Biochemist: A leucine sits in a loop among the arginines of bacterial large ribosomal subunit protein uL18, our target. Its sequence is: MRKQERKTMQARGRRVARVRAKVKGTEQRPRLTVARSLRHISAQLIDDAAGKTLVSASDRDVKAAKGAKPAEVAREVGKEIAKRAIEKNIQYAVFDRRDKKYHGRVKAVADGAREGGLIF

The starting 72-residue minibinder is: MSREELIEYVKDDYEDMVNEGETAQEFIELILEEGGHTAEDYEIVYEALRLAGKPEEAEIFWELAQEALAAQ

The two are predicted to dock like this:
Amino acid sequence: MRKQERKTMQARGRRVARVRAKVKGTEQRPRLTVARSLRHISAQLIDDAAGKTLVSASDRDVKAAKGAKPAEVAREVGKEIAKRAIEKNIQYAVFDRRDKKYHGRVKAVADGAREGGLIF
Amino acid sequence: MSREELIEYVKDDYEDMVNEGETAQEFIELILEEGGHTAEDYEIVYEALRLAGKPEEAEIFWELAQEALAAQ
Repeated sequence: MRKQERKTMQARGRRVARVRAKVKGTEQRPRLTVARSLRHISAQLIDDAAGKTLVSASDRDVKAAKGAKPAEVAREVGKEIAKRAIEKNIQYAVFDRRDKKYHGRVKAVADGAREGGLIF
Repeated sequence: MSREELIEYVKDDYEDMVNEGETAQEFIELILEEGGHTAEDYEIVYEALRLAGKPEEAEIFWELAQEALAAQ
């Protein structure tokens, strides 16, 4: 990949990573967003109207089996954020998957959240 | 996580995404969009992609690692 193509992809990614106005969370139906890095994965349920994170969970919050694969850890994060949401009487969400790929760890968080009872 | 463990972690993440239909180019794009990577981060992705059988794609991250080192 040429240097110019790399820079164009990086610029597009930074713009797209911002939450777009079309996906807005509320207290009753917060926005589920997933943040990933090479080492970590986390999720938040955001009330955009109030400017608050209502619930969060990260891979640091879950006990994954030794040697657990990235998707297994991510699925446990999904189950954990769903558990915390339900404890706060939050059963519904809108999933924020703008230009993020719905594969790998991001998909695993969503799968775990649905398994944990969150509806979106 | 040790360097070797992180390389395997990144390789597993890549392989899961490709098995679900993502291309190597889409994975590269995702890593670049994350930002905030050090030279070591790029070297780790380079190693992971080589182990996954993608040496041409891996070279992109070797070049980025060298650029990051030069920028200090």

How do they meet?

Structural biologist: All structures and outcomes here are computed, not measured. That leucine, target Leu38, lies against binder His37, Asp41 and Val45. Binder carboxylates pair with target Arg36, Arg39, Lys69 and Arg105, while binder Met17, Glu20 and Glu22 surround target His103.

Biochemist: In the first trial, would Y9V+E20D+L30E lose grip on the target?

Structural biologist: Yes, its predicted grip loosens greatly, with no reliable binding arrangement. Originally, binder Tyr9, Glu20 and Leu30 touch target Pro70, His103 and Arg36, respectively. Shorter side chains at 9 and 20 may not reach. The start remains the working design.

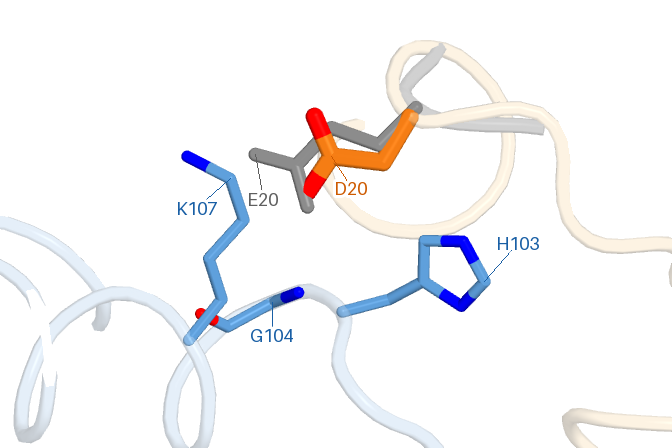
E20D overlaid on the starting pose, with the old side chain gray, the new orange, and target His103, Gly104 and Lys107 blue. Only one of the repeated predictions is pictured each time, with dashes for its possible hydrogen bonds; the text goes by what most predictions agree on, which may be fewer bonds.

Biochemist: Which direction does binding move with E26D+E29D+E34D?

Structural biologist: Downward, in the prediction. Binder Asp34 keeps the salt bridge to target Arg36 but loses glutamate's packing against Arg36 and Ser37, plausibly through being shorter. Positions 26 and 29 make no lasting contact, though they could contribute.

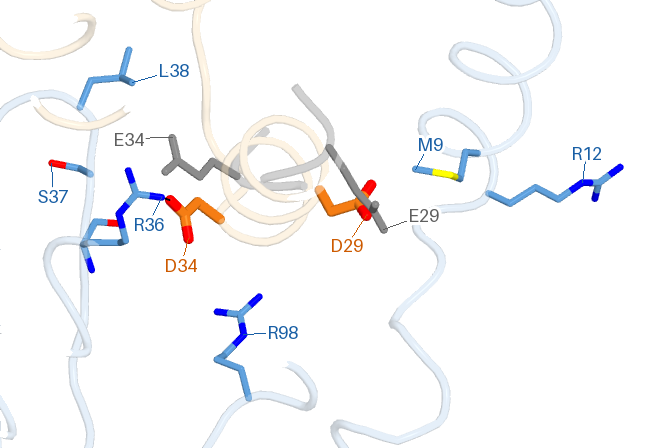
E34D and E29D with target Arg36, Ser37 and Leu38.

Biochemist: What does Y9W+D16Q+I60E do to complex formation?

Structural biologist: It is predicted to be favoured, making this the working design. In the binder's first helix, Tyr9 touches only target Pro70, whereas Trp9 also covers Lys69 and Val73 and hydrogen-bonds to Leu38's backbone. The broad indole seems to suit this patch. However, binder Gln16 also settles against target Ala71, so credit may be shared. Position 60 stays off the interface.

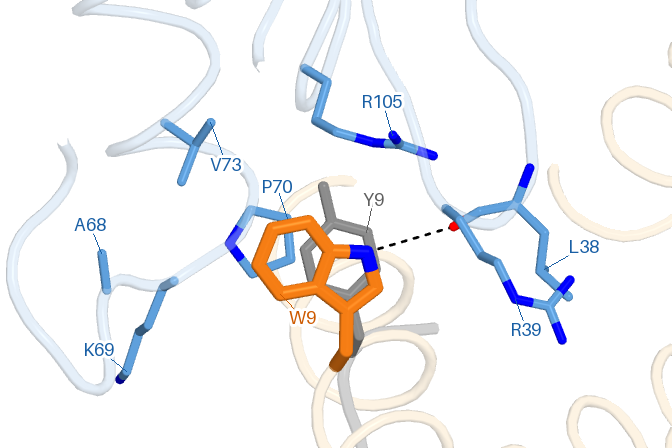
Y9W with target Leu38, Lys69, Pro70 and Val73.

Biochemist: Is this binder improved by W9D+E22Y+E34D?

Structural biologist: It appears not; predicted binding worsens sharply, and no convincing complex emerges. Aspartate probably cannot replace binder Trp9's nonpolar surface, though the side chains facing target His103 and Arg36 change too.

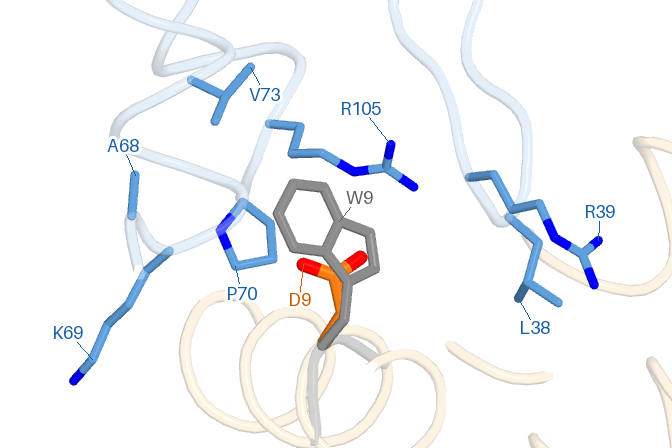
W9D overlaid on the earlier pose, near target Pro70 and Val73.

Biochemist: Would L6F+E22Y+D41E loosen the grip?

Structural biologist: No, the modelled grip tightens, and all three replacements carry forward. Binder Phe6 adds target Leu38 to leucine's contact with Arg39. Binder Tyr22 rests against target His103, giving up a hydrogen bond there and contact with Lys101. Binder Glu41 keeps target Leu38 but drops the Arg39 salt bridge. Elsewhere, binder Met1 gains target Arg39, binder Leu30 gains target Lys101 and His103, and binder Glu34 leaves target Ser37. Added packing may outweigh the lost polar bonds.

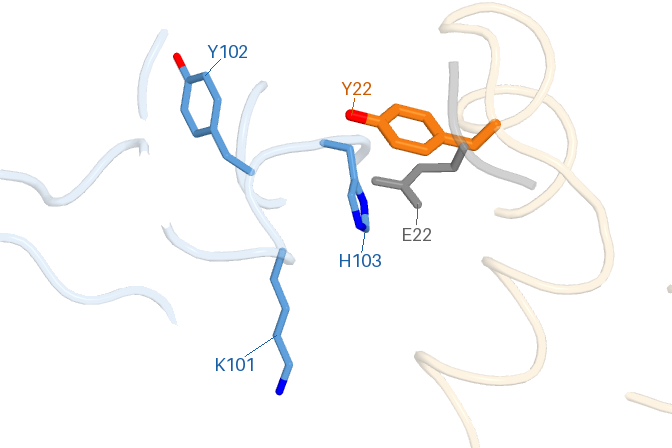
E22Y with target Lys101, Tyr102 and His103.

Biochemist: Which way does binding go with D12M+H37Y+E41F?

Structural biologist: Steeply downward, as computed, leaving the placement uncertain. In the working design, Asp12 meets target Lys69 and Pro70, while His37 and Glu41 flank target Leu38. Larger rings may crowd that leucine.

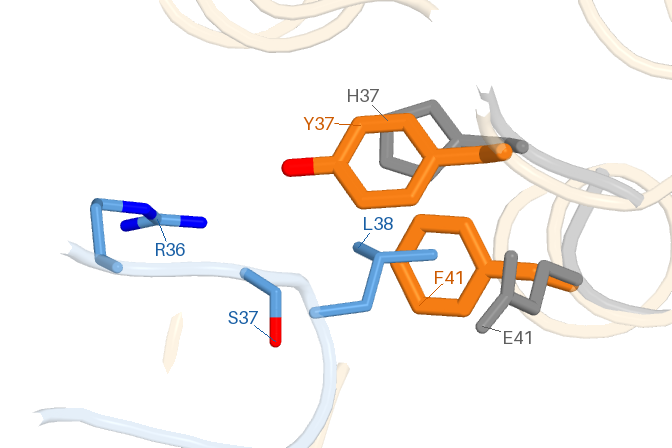
H37Y and E41F overlaid near target Ser37 and Leu38.

Biochemist: How does W9Y+D12Y+E34D affect complex formation?

Structural biologist: It is predicted to be strongly disfavoured, without a dependable pose. Both tyrosines replace binder residues lying against target Lys69 and Pro70, possibly spoiling that fit, while target Arg36's partner at 34 shortens.

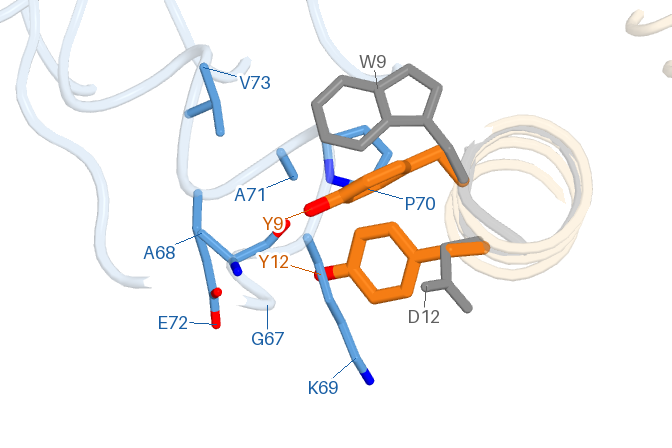
W9Y and D12Y overlaid near target Lys69 and Pro70.

Biochemist: Does V10F+Y22Q+E41Y improve the binder?

Structural biologist: Apparently not; expected binding is far weaker, with no settled arrangement. Binder Val10 and Glu41 border target Leu38, where aromatics may not fit, and glutamine removes the ring against target His103.

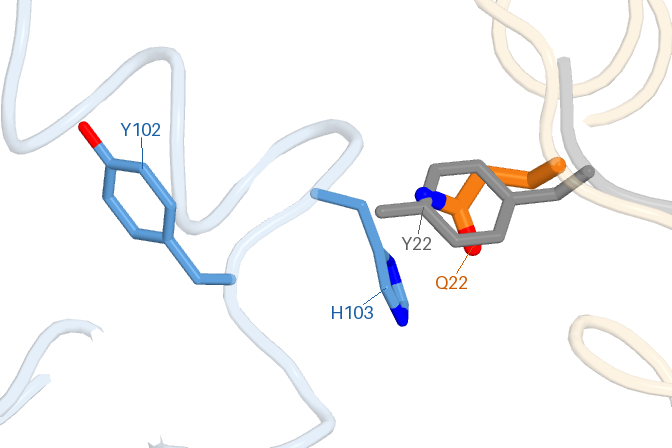
Y22Q overlaid near target Tyr102 and His103.

Biochemist: Would an E15L+E60I+A68I variant lose grip?

Structural biologist: No, its predicted grip tightens, and it becomes the working design, with the original Ile60 restored. These positions, in the binder's first and fourth helices, make no persistent target contact before or after, so contacts don't explain the gain.

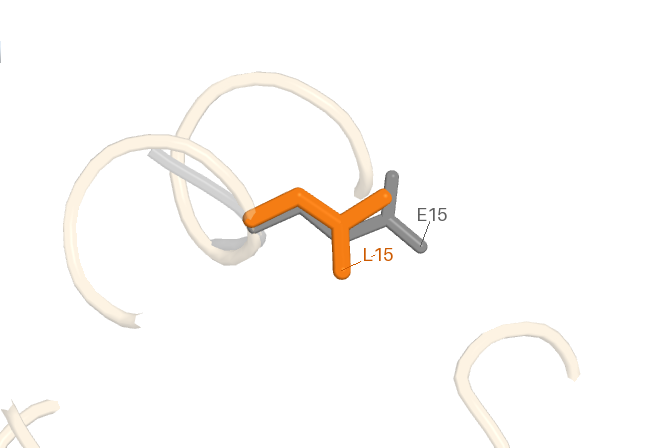
E15L, with no target residue close enough to draw.

Biochemist: Where does binding move with M1D+E20L+L30W?

Structural biologist: Far downward in the prediction, which cannot place the binder reliably. Binder Glu20 hydrogen-bonds to target Gly104's backbone, which a leucine side chain cannot do. Tryptophan may overfill binder Leu30's space among target Arg36, Lys101 and His103, and the methionine against target Arg39 goes too.

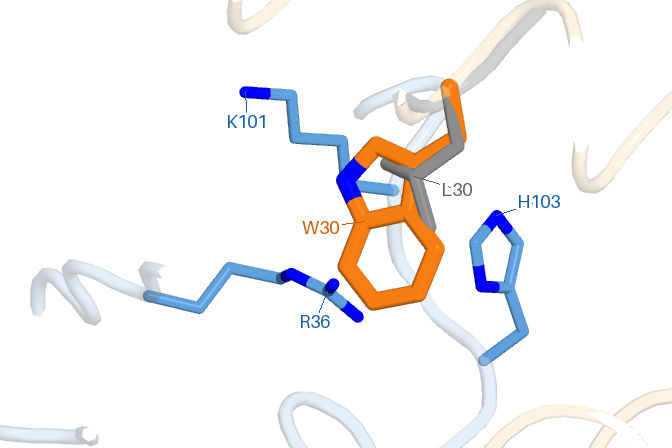
L30W overlaid near target Arg36, Lys101 and His103.

Biochemist: What is expected for complex formation with M1I+D13P+Y22N?

Structural biologist: It is predicted to be heavily disfavoured, with no clear docking. Proline removes binder Asp13's salt bridges to target Arg36 and Arg105 and may distort the first helix. Packing against target Arg39 and His103 could also suffer.

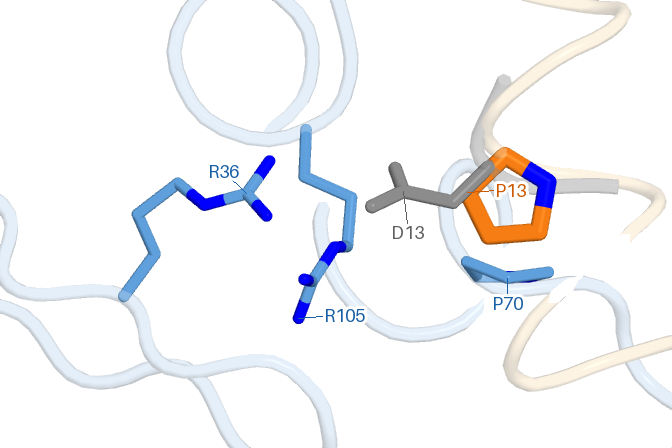
D13P overlaid near target Arg36, Pro70 and Arg105.

Biochemist: Is W9Y+D13V+E20L an improvement?

Structural biologist: It seems not; modelled binding is much worse and the pose unresolved. The binder loses its indole and the carboxylates facing target Arg36, Arg105 and Gly104, probably leaving polar partners unsatisfied.

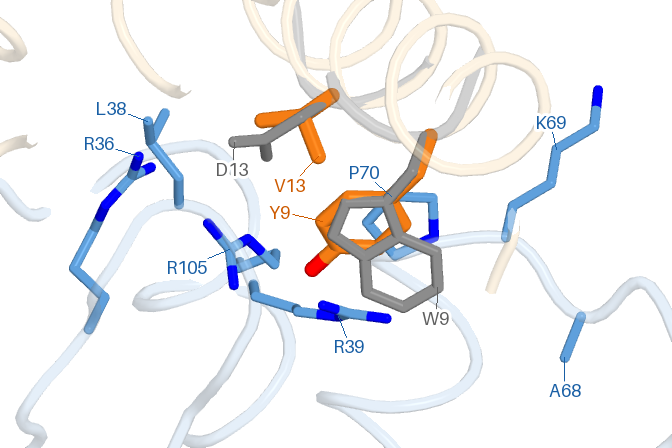
W9Y and D13V overlaid near target Arg36, Pro70 and Arg105.

Biochemist: Would F6R+H37L+A39E weaken the hold?

Structural biologist: Yes, greatly, in a prediction lacking any trustworthy complex. Binder Phe6 and His37 both touch target Leu38, whereas binder Ala39 has no regular partner. Arginine at 6 may also be repelled by target Arg39.

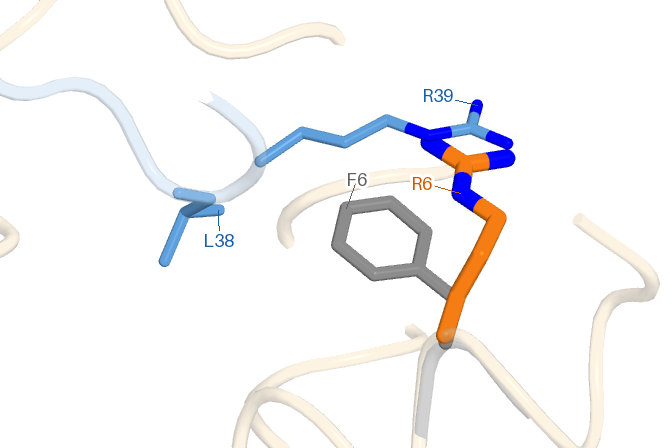
F6R overlaid near target Leu38 and Arg39.

Biochemist: Which direction does K11H+Q16D+Q66E take binding?

Structural biologist: Sharply downward, by prediction. Binder Gln16 lies against target Ala71, which the shorter Asp16 only grazes. Positions 11 and 66 stay clear of the target, so the contacts hardly explain so large a drop.

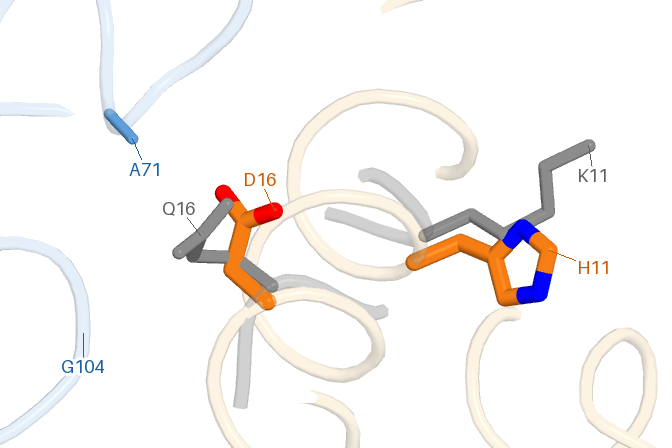
Q16D and K11H with target Ala71 and Gly104.

Biochemist: How does complex formation fare with L30I+E33L+H37R?

Structural biologist: It is predicted to be strongly disfavoured, with the geometry uncertain. Isoleucine's branching may disturb binder Leu30's fit against target Arg36, Lys101 and His103. Arginine at 37, beside target Leu38, brings positive charge to an already basic surface. Binder Glu33 has no stable contact to lose.

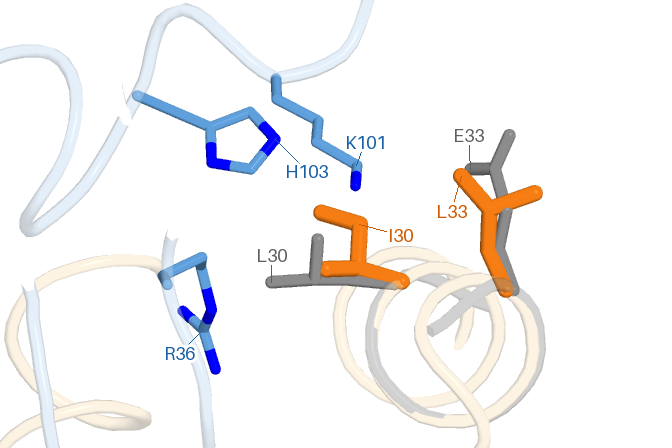
L30I and E33L overlaid near target Arg36, Lys101 and His103.

Biochemist: Is the binder better with E20R+E34F+E41P?

Structural biologist: It appears not; computed binding falls steeply, with no credible pose. The binder gives up carboxylates that engage target Gly104 and Arg36, and proline may disrupt its third helix beside target Leu38.

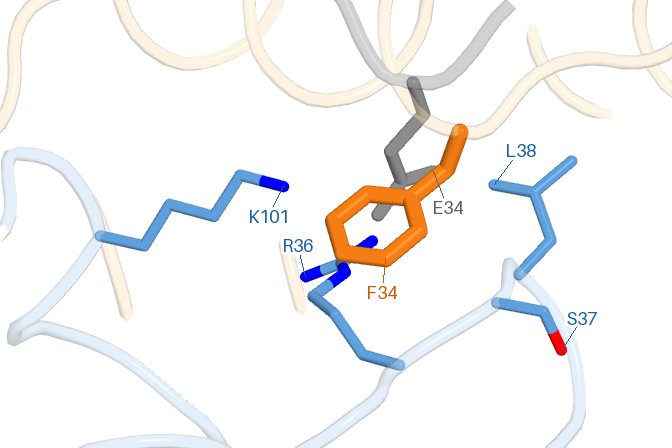
E34F overlaid near target Arg36, Ser37 and Leu38.

Biochemist: Would F6L+W9Y+H37L cost it grip?

Structural biologist: Yes, the predicted grip loosens greatly. Binder Leu6 keeps only target Arg39, and binder Leu37 scarcely reaches target Leu38. Binder Tyr9 retains target Pro70 and hydrogen-bonds to Arg105, but loses Lys69, Val73 and Leu38's backbone. All three withdraw from target Leu38, which may outweigh binder Val10 closing on it and binder Glu41 pairing with target Arg39.

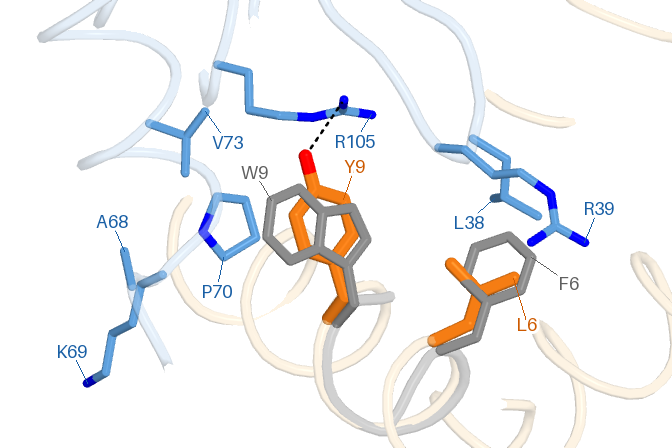
W9Y and F6L with target Leu38, Arg39, Pro70 and Arg105.

Biochemist: Which way does M1I+V10I+I31Q move binding?

Structural biologist: Far downward, as modelled, with no assured placement. Binder Met1 touches target Arg39, but binder Val10 and Ile31 only skim the target around Leu38. Contacts explain little; glutamine might unsettle the binder's own core.

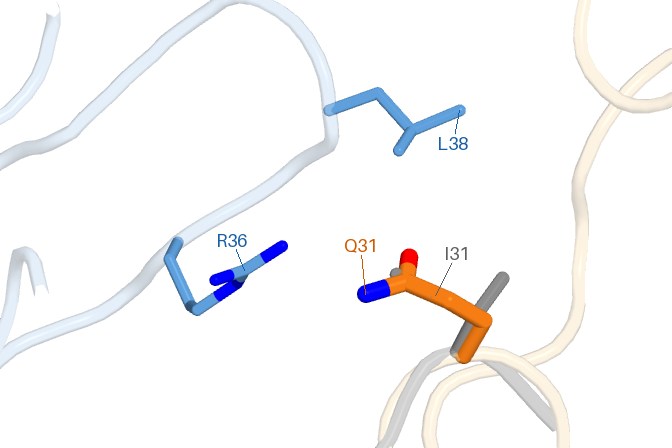
I31Q overlaid near target Arg36 and Leu38.

Biochemist: What happens to complex formation with W9D+D13M+L30Y?

Structural biologist: It is predicted to be greatly disfavoured, and the binder docks differently. Its Asp9 takes over Asp13's salt bridges to target Arg36 and Arg105, while its Met13 and Tyr30 gather around target Arg36. Trp9's packing and Leu30's reach to target Lys101 and His103 vanish, suggesting charge pairing alone is insufficient.

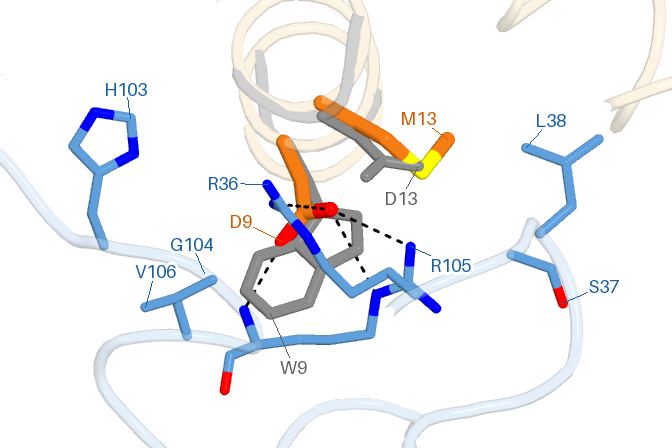
W9D and D13M near target Arg36, Ser37 and Arg105, with the old binder overlaid on the new pose.

Biochemist: Which design comes out best overall?

Structural biologist: The one carrying L6F+Y9W+E15L+D16Q+E22Y+D41E+A68I, predicted to bind far better than the start, with a confidently modelled interface: MSREEFIEWVKDDYLQMVNEGYTAQEFIELILEEGGHTAEEYEIVYEALRLAGKPEEAEIFWELAQEILAAQ

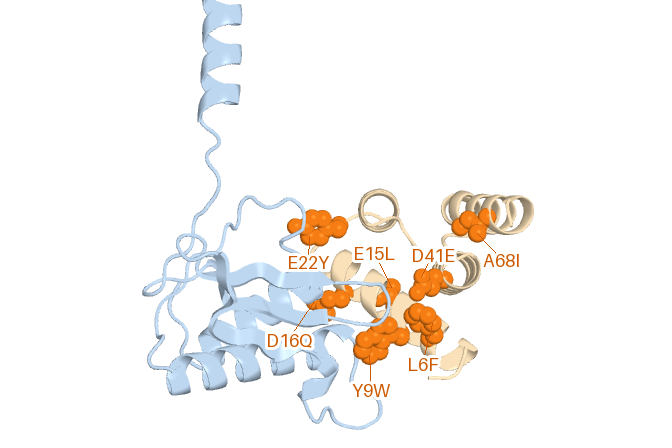
The final complex, target pale blue and binder pale orange, with side chains that differ from the start as orange spheres.

Biochemist: So what does this target want?

Structural biologist: The replacements come in groups, so individual roles are inferences. The predictions favour aromatic packing alongside well-placed acids. On the binder, that means tryptophan at 9 against target Lys69, Pro70 and Val73, and phenylalanine at 6 against target Leu38 and Arg39. Binder His37, Glu41 and Val45 complete the leucine's surroundings. Binder Asp13 and Glu34 answer target Arg36, with Asp13 also pairing with Arg105. Binder Met17, Glu20, Tyr22 and Leu30 enclose target His103, while binder Glu20 bonds to target Gly104's backbone and binder Gln16 reaches target Ala71.

The predictions argue against shrinking position 9, removing the acids at 13, 20 and 34, crowding target Leu38 with further rings, facing this basic site with arginines, or putting proline in the contacting helices.